Substitutions in a minibinder against the major tail protein of Blautia obeum

The target is the major tail protein from Blautia obeum, possibly one domain of it.

Target sequence: MAFYGANTPVIAKYNVDTDTYSEGMVLAKLISTTVNPTYKEGSLAADDDSQSEYEKQFSYASVDAETDTVPIEAGKVMFGYQVGTGSGDDKDELTFGGDDQANYIGYGFVVRQKIHGAYSFVAIWLKKVLFTLSEESYTTAGDNIQFTGSKISGRATVTNKNKWKNQKTFGTQEEAIAYLKKKANITETESV

Starting binder sequence: SPLTADELQQAYDHAQWMADQYDAEIKSLTATRNGDDGDIEVYAEFVNKNTGQVFVDELEFKPQ

Backbone model:
Amino acid sequence: MAFYGANTPVIAKYNVDTDTYSEGMVLAKLISTTVNPTYKEGSLAADDDSQSEYEKQFSYASVDAETDTVPIEAGKVMFGYQVGTGSGDDKDELTFGGDDQANYIGYGFVVRQKIHGAYSFVAIWLKKVLFTLSEESYTTAGDNIQFTGSKISGRATVTNKNKWKNQKTFGTQEEAIAYLKKKANITETESV
Amino acid sequence: SPLTADELQQAYDHAQWMADQYDAEIKSLTATRNGDDGDIEVYAEFVNKNTGQVFVDELEFKPQ
């Protein structure tokens, strides 16, 4: 599935042990995203199995996100890298160390669709995603990482509760965004 | 409580939207009201048009 015109990408670091999210943020720009599930193929047991059990054996989903940029703070959440803080040639340098590793994250977005004769806003939350990064996929430019090819790829898998996705339709974009913020455990603490 | 005819049509339209995203056909559809919020949960079985794989998906919606 490709969701051109998807908006309001949301990410949060996922803790596998507690089934909770932290460091949630809303990203600015999503050009497109794809979610392609793969299911296990298997034989039905003739005596005691149902077609539904065979058909429910989710394996993983391939996830792609195409963005204009990835803010450096979002890259920290997804990839766990260090960013140089000096003022010289190492400013904004990405550093990968023994402590730096990709994080499992929740990843969500909103899609505006016409369903039942009206525009609706579908909130989609992928509970456990691991995005991959290669050295050829990025450069830094000020506060932003720029990716060669502008595409991030990853896999969605099930949590320990055997769940991989939440999907809910709302009448307004604001409700769909609020749903994703709640999934990401985003607390609104800043005043304007 | 039972779904109205309009709510059943809404549930079908959501299932059809999911089917279109997967390039699939609806094999079966179950729609039930969530007692807490009055939201409707759609659970559907699909057949992929290209591979013939049968799979499931689900979605909640607020009835209009």

All structures and binding outcomes described here are computed predictions, not measurements.

1. E45R scores level with the starting binder, which remains the working design. Glu45, on the binder's second strand, has no steady contact with the target. Arginine forms a salt bridge with target Asp49 and lies against target Tyr54, but these added contacts bring no net advantage.

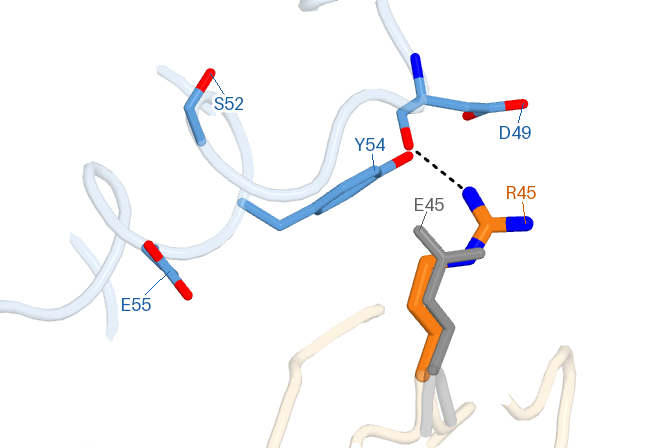
E45R near target Asp49, Ser52, Tyr54 and Glu55, with the old side chain in gray, the new one in orange and target residues in blue. These views use one predicted model apiece and draw its polar contacts as dashes; only those that persist from model to model count as bonds in the text.

2. L59Y also ties with the working design and is set aside. On the third strand, tyrosine rests against target Gln167 just as leucine does. The binder shifts, gaining some packing while its first helix loses contacts with target His116 and Thr169, so the larger ring seems only to trade one set of contacts for another.

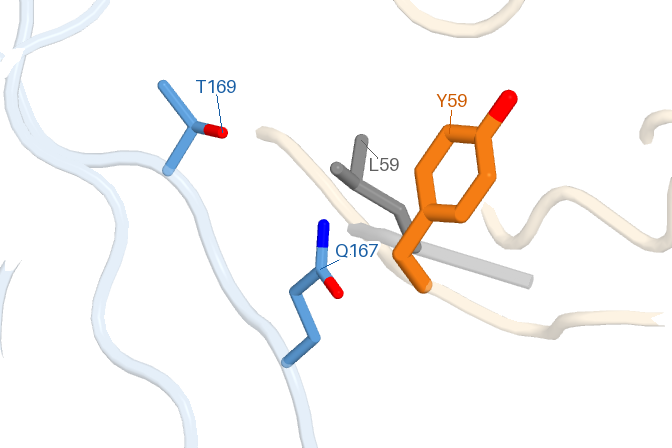
L59Y with target Gln167 and Thr169.

3. D13K scores below the working design and is dropped. Asp13, in the first helix, touches target His116 and hydrogen-bonds to it, whereas lysine only touches it. A short, negatively charged acceptor probably suits this histidine better than a long, positive side chain.

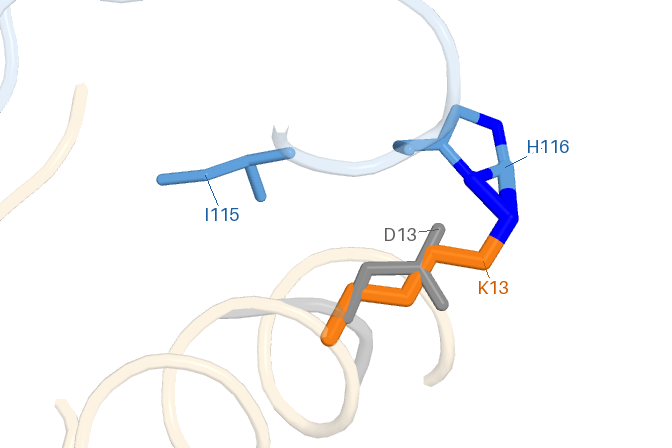
D13K with target Ile115 and His116.

4. Q10R, D57E and F61W together fall far below the working design and are discarded. Beforehand, the binder's Gln10 rests on target His116, its Asp57 forms a salt bridge with target Lys165, and its Phe61 grazes target Thr169. The variant has no reliable predicted placement, so the loss cannot be traced to any one substitution.

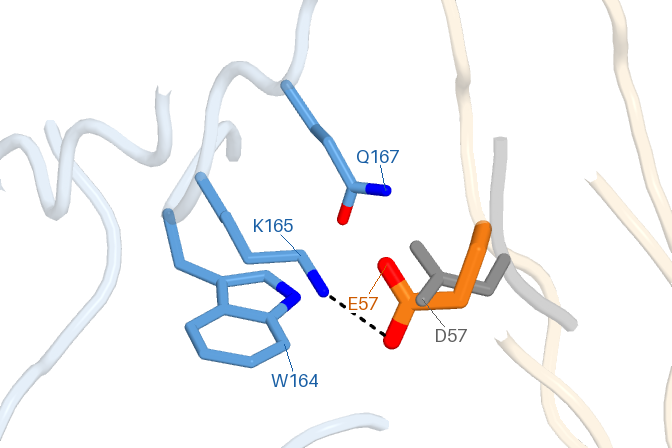
D57E with target Trp164, Lys165 and Gln167.

5. V56P scores above the working design and replaces it. Val56, on the third strand, only brushes target Tyr39 and Glu55. Proline nestles against Tyr39 and makes a backbone hydrogen bond to it. Its rigid ring may hold the strand in a shape that suits this tyrosine. Elsewhere, the binder's Glu58 gains a salt bridge with target Lys163, while its helix exchanges several contacts.

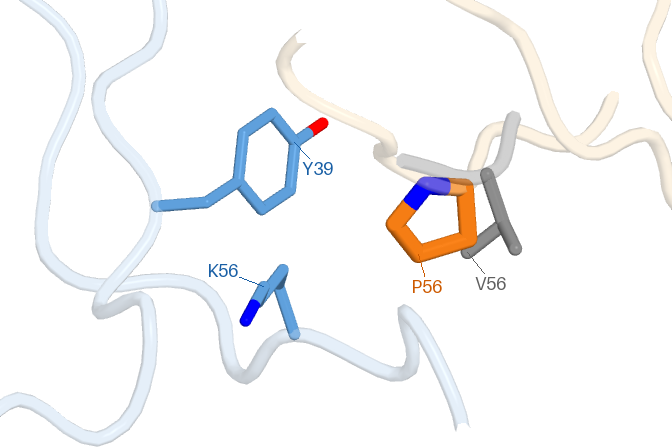
V56P with target Tyr39 and Lys56.

6. With W17S, M18Y and F55L, the variant scores far below the working design and is not kept. The binder's Trp17 normally covers target Val111, Gln113, Ile115 and Val122, while its Met18 meets target Gln167 and its Phe55 meets target Tyr39. No dependable binding arrangement emerges for the variant. Stripping the large indole from a mostly hydrophobic patch is a plausible cause, but that substitution is not tested alone.

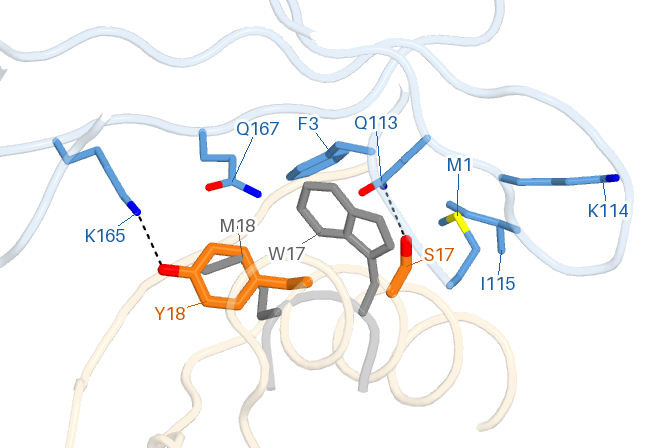
W17S and M18Y with target residues including Phe3, Gln113, Ile115 and Gln167.

7. E45L comes out above the working design and is carried forward. Where glutamate has no lasting partner, leucine packs against target Asp49 and Tyr54. The binder's Tyr43 and Pro56 also settle against target Gln51 and Tyr54, respectively, although its Glu58 loses the salt bridge. A nonpolar side chain probably fits beside the tyrosine ring while removing a negative charge near the aspartate.

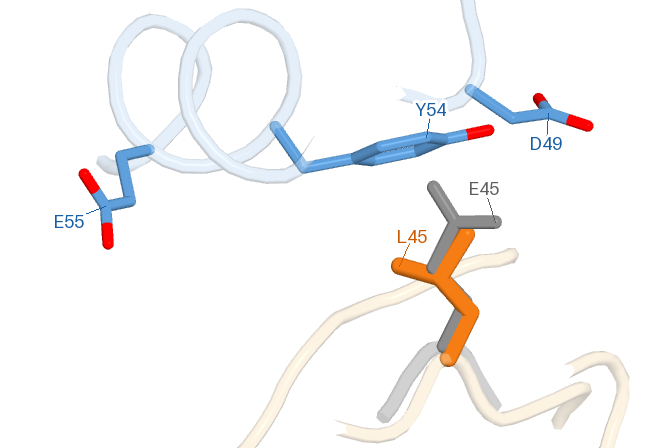
E45L with target Asp49, Tyr54 and Glu55.

8. M18T, Q21F and K62V score on a par with the working design, which stands. In the binder's helix, Thr18 turns a glancing contact with target Gln167 into a hydrogen bond, and Phe21 reaches beyond target Met1 to Phe3 and Val35. At the end of the third strand, Lys62 hardly meets target Thr169, but valine pairs with its backbone and packs against target Phe170. Gains and losses among the three may cancel.

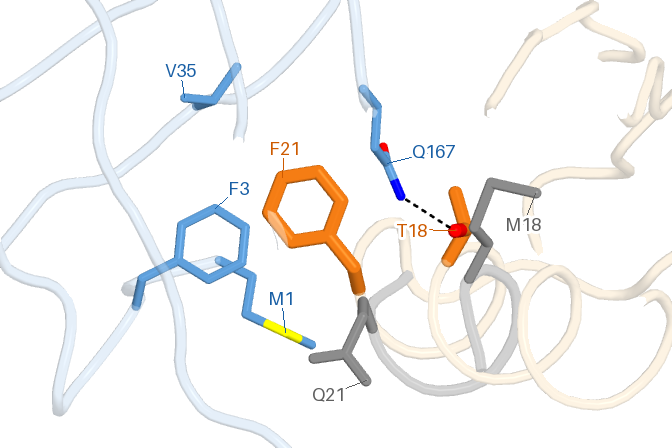
Q21F and M18T with target Met1, Phe3, Val35 and Gln167.

9. Q21F alone scores below the working design and is left behind. Phenylalanine keeps glutamine's contact with target Met1 and adds target Phe3. However, the binder's Glu58 loses a backbone hydrogen bond to target Gln167, and its Glu60 loses a salt bridge with target Lys168. The rigid ring may be awkward to accommodate, though the local contacts do not explain the decline.

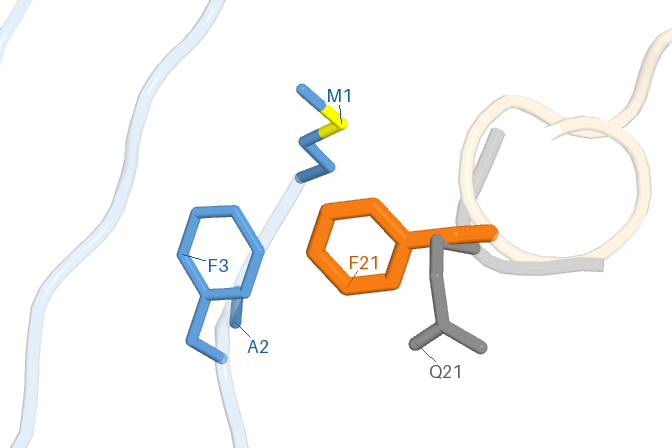
Q21F with target Met1, Ala2 and Phe3.

10. H14N, Q21L and K62V score above the working design, and all three are carried forward. In the helix, Asn14 hydrogen-bonds to target Thr169, replacing histidine's packing on target Ile115 and Thr169. Leu21 touches target Phe3 as well as Met1, perhaps fitting more easily than phenylalanine. Val62 again pairs with the backbone of target Thr169 and meets target Phe170. The binder's Asp6, Gln9 and Gln10 also engage target His116. The two bonds lost with Q21F are lost here too, so they hardly account for that earlier result. No substitution can be credited individually.

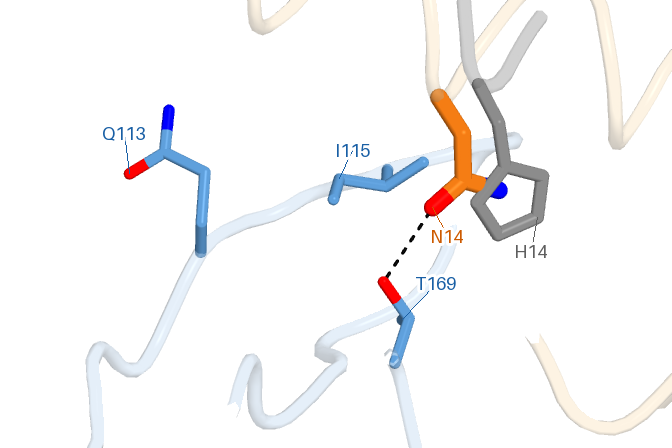
H14N with target Gln113, Ile115 and Thr169.

11. V54E scores about the same as the working design and is not adopted. The binder's Val54, on the third strand, leans on target Tyr54, while glutamate gives this up and just skims target Gln57. The valine contact appears dispensable.

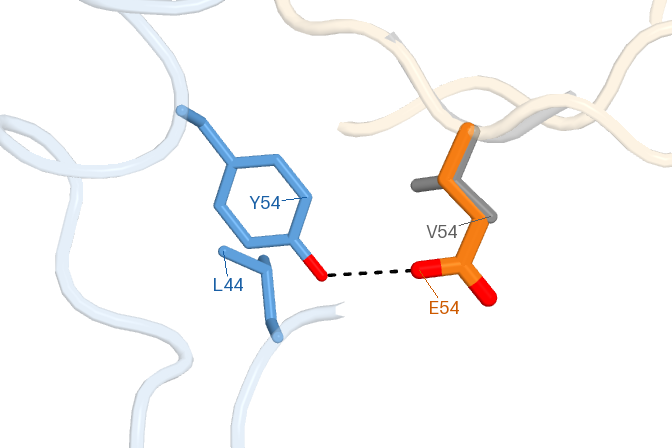
V54E with target Leu44 and Tyr54.

12. Q10T matches the working design, which stays in place. The shorter threonine loses glutamine's contact with target His116, and the binder's Asp6 and Asp13 lose their hydrogen bonds to that residue. New helix contacts with target Val111, Gln113 and Ile115 may compensate. This suggests that D13K suffers from more than a missing hydrogen bond.

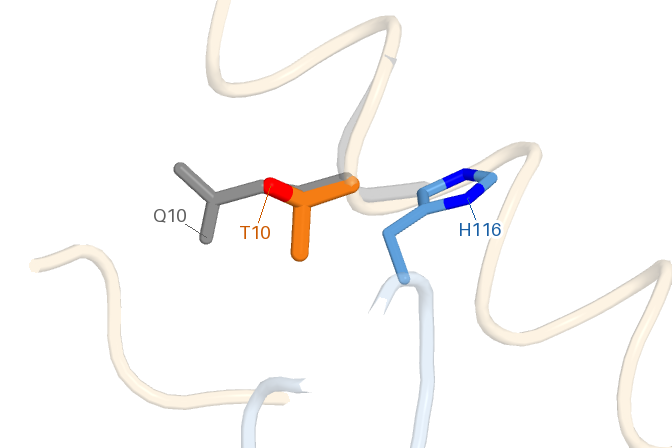
Q10T with target His116.

13. E60Y lands far below the working design and is rejected. The binder's Glu60 pairs through its backbone with target Gln167 and Thr169 and lies along target Lys168. Tyrosine keeps only a faint contact with Thr169, and the binder moves, pulling its Asp13 off target His116. Losing the strand pairing probably explains much of the drop.

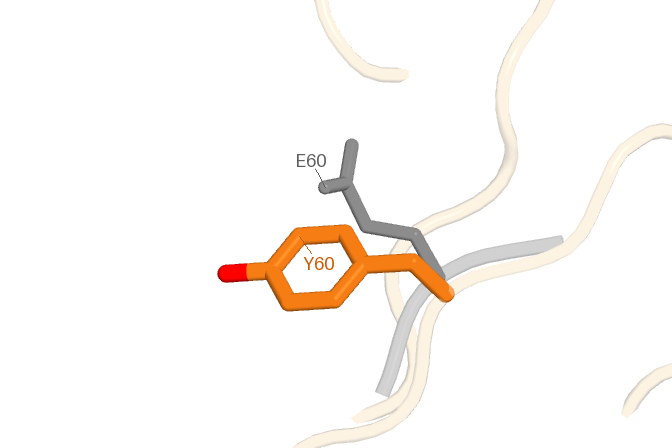
E60Y, with the old binder superimposed on the new pose.

14. L21M scores even with the working design, so leucine stays. Methionine contacts the same target residues, Met1 and Phe3, suggesting that either aliphatic side chain serves here.

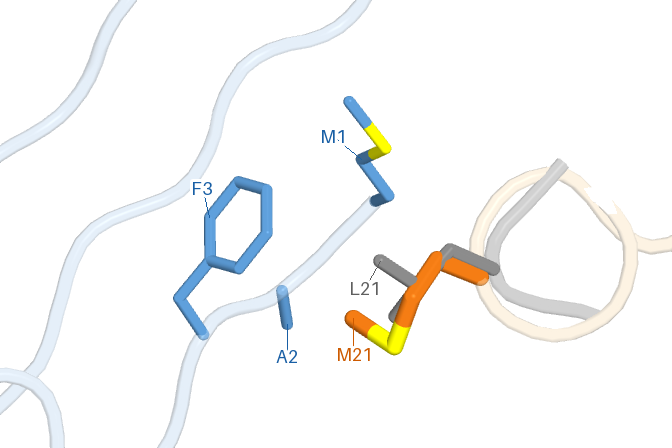
L21M with target Met1, Ala2 and Phe3.

15. F61Y scores far below the working design and is discarded. Phe61, on the third strand, sits against target Thr169, which tyrosine scarcely reaches. The binder repositions, and its Asp6 and Asp13 lose their hydrogen bonds to target His116. Since the only addition is a hydroxyl, this site may have little room for extra bulk or polarity.

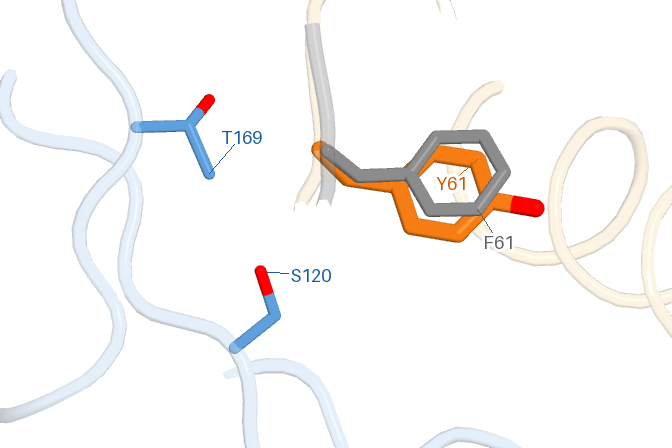
F61Y with target Ser120 and Thr169, the old binder superimposed on the new pose.

16. L45V is level with the working design and is not retained. Valine preserves leucine's packing against target Tyr54, so a smaller hydrophobic side chain seems sufficient.

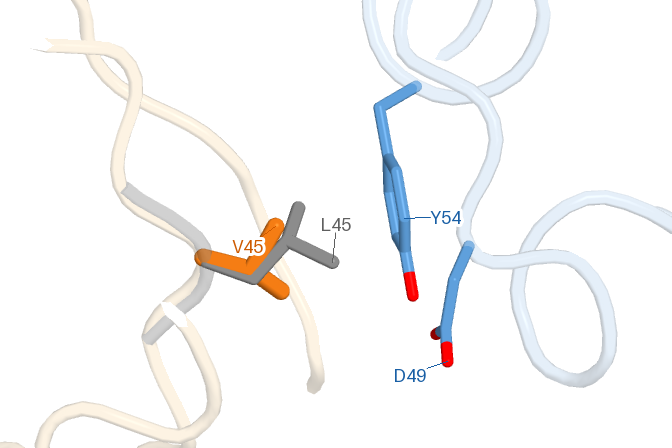
L45V with target Asp49 and Tyr54.

17. L45F, F55T and E60I together score far below the working design and are dropped. The binder's Phe45 loses leucine's contact with target Tyr54. Its Thr55 still touches target Tyr39, and its Ile60 keeps both the backbone pairing and the contact with target Lys168, though without a negative charge. Binder contacts with target His116, Pro37 and Lys168 are lost elsewhere. Any of the three substitutions could contribute.

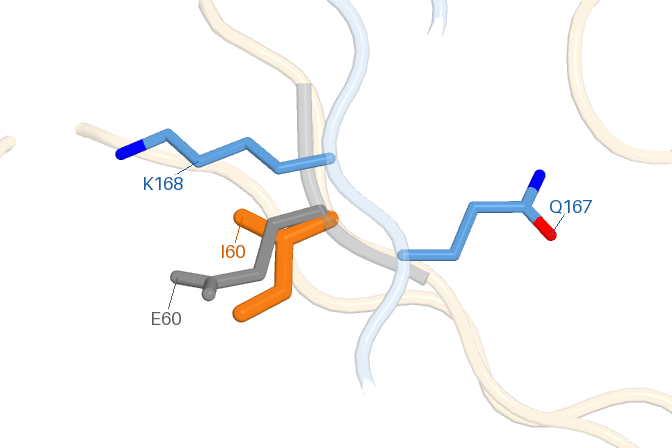
E60I with target Gln167 and Lys168.

The best design overall is variant 10, which carries H14N, Q21L, E45L, V56P and K62V. It scores far above the starting binder, and its interface is predicted with confidence.

Final binder sequence: SPLTADELQQAYDNAQWMADLYDAEIKSLTATRNGDDGDIEVYALFVNKNTGQVFPDELEFVPQ

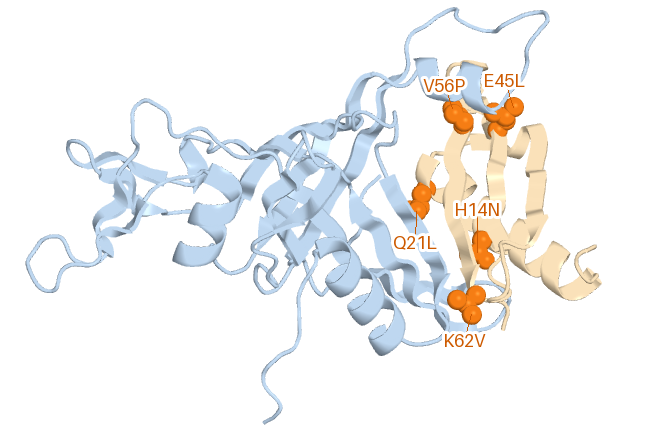
The final complex, with the target in pale blue, the binder in pale orange and side chains that differ from the start as orange spheres.

The predictions favor a binder whose third strand pairs with the target backbone at Gln167 and Thr169, through binder Glu60 and Val62, with Phe61 between them. They also favor binder Pro56 against target Tyr39, and leucine or valine at binder position 45 against target Tyr54. In the best design, the binder's Asp39, Asp57 and Glu58 form salt bridges with target Lys168, Lys165 and Lys163, respectively.

On the binder's helix, the favored arrangement places Trp17 over target Phe3, Gln113, Ile115 and Val122, with leucine or methionine at position 21 against target Met1 and Phe3. Binder Asp13 faces target His116, and binder Asn14 hydrogen-bonds to target Thr169. The roles of Trp17, Asn14 and Val62 rest on their contacts and on combined substitutions only.

Binder positions 10, 54 and 59 tolerate the single substitutions tried. The predictions argue against lysine at 13, phenylalanine alone at 21 and, most strongly, tyrosine at 60 or 61, where the change displaces the binder.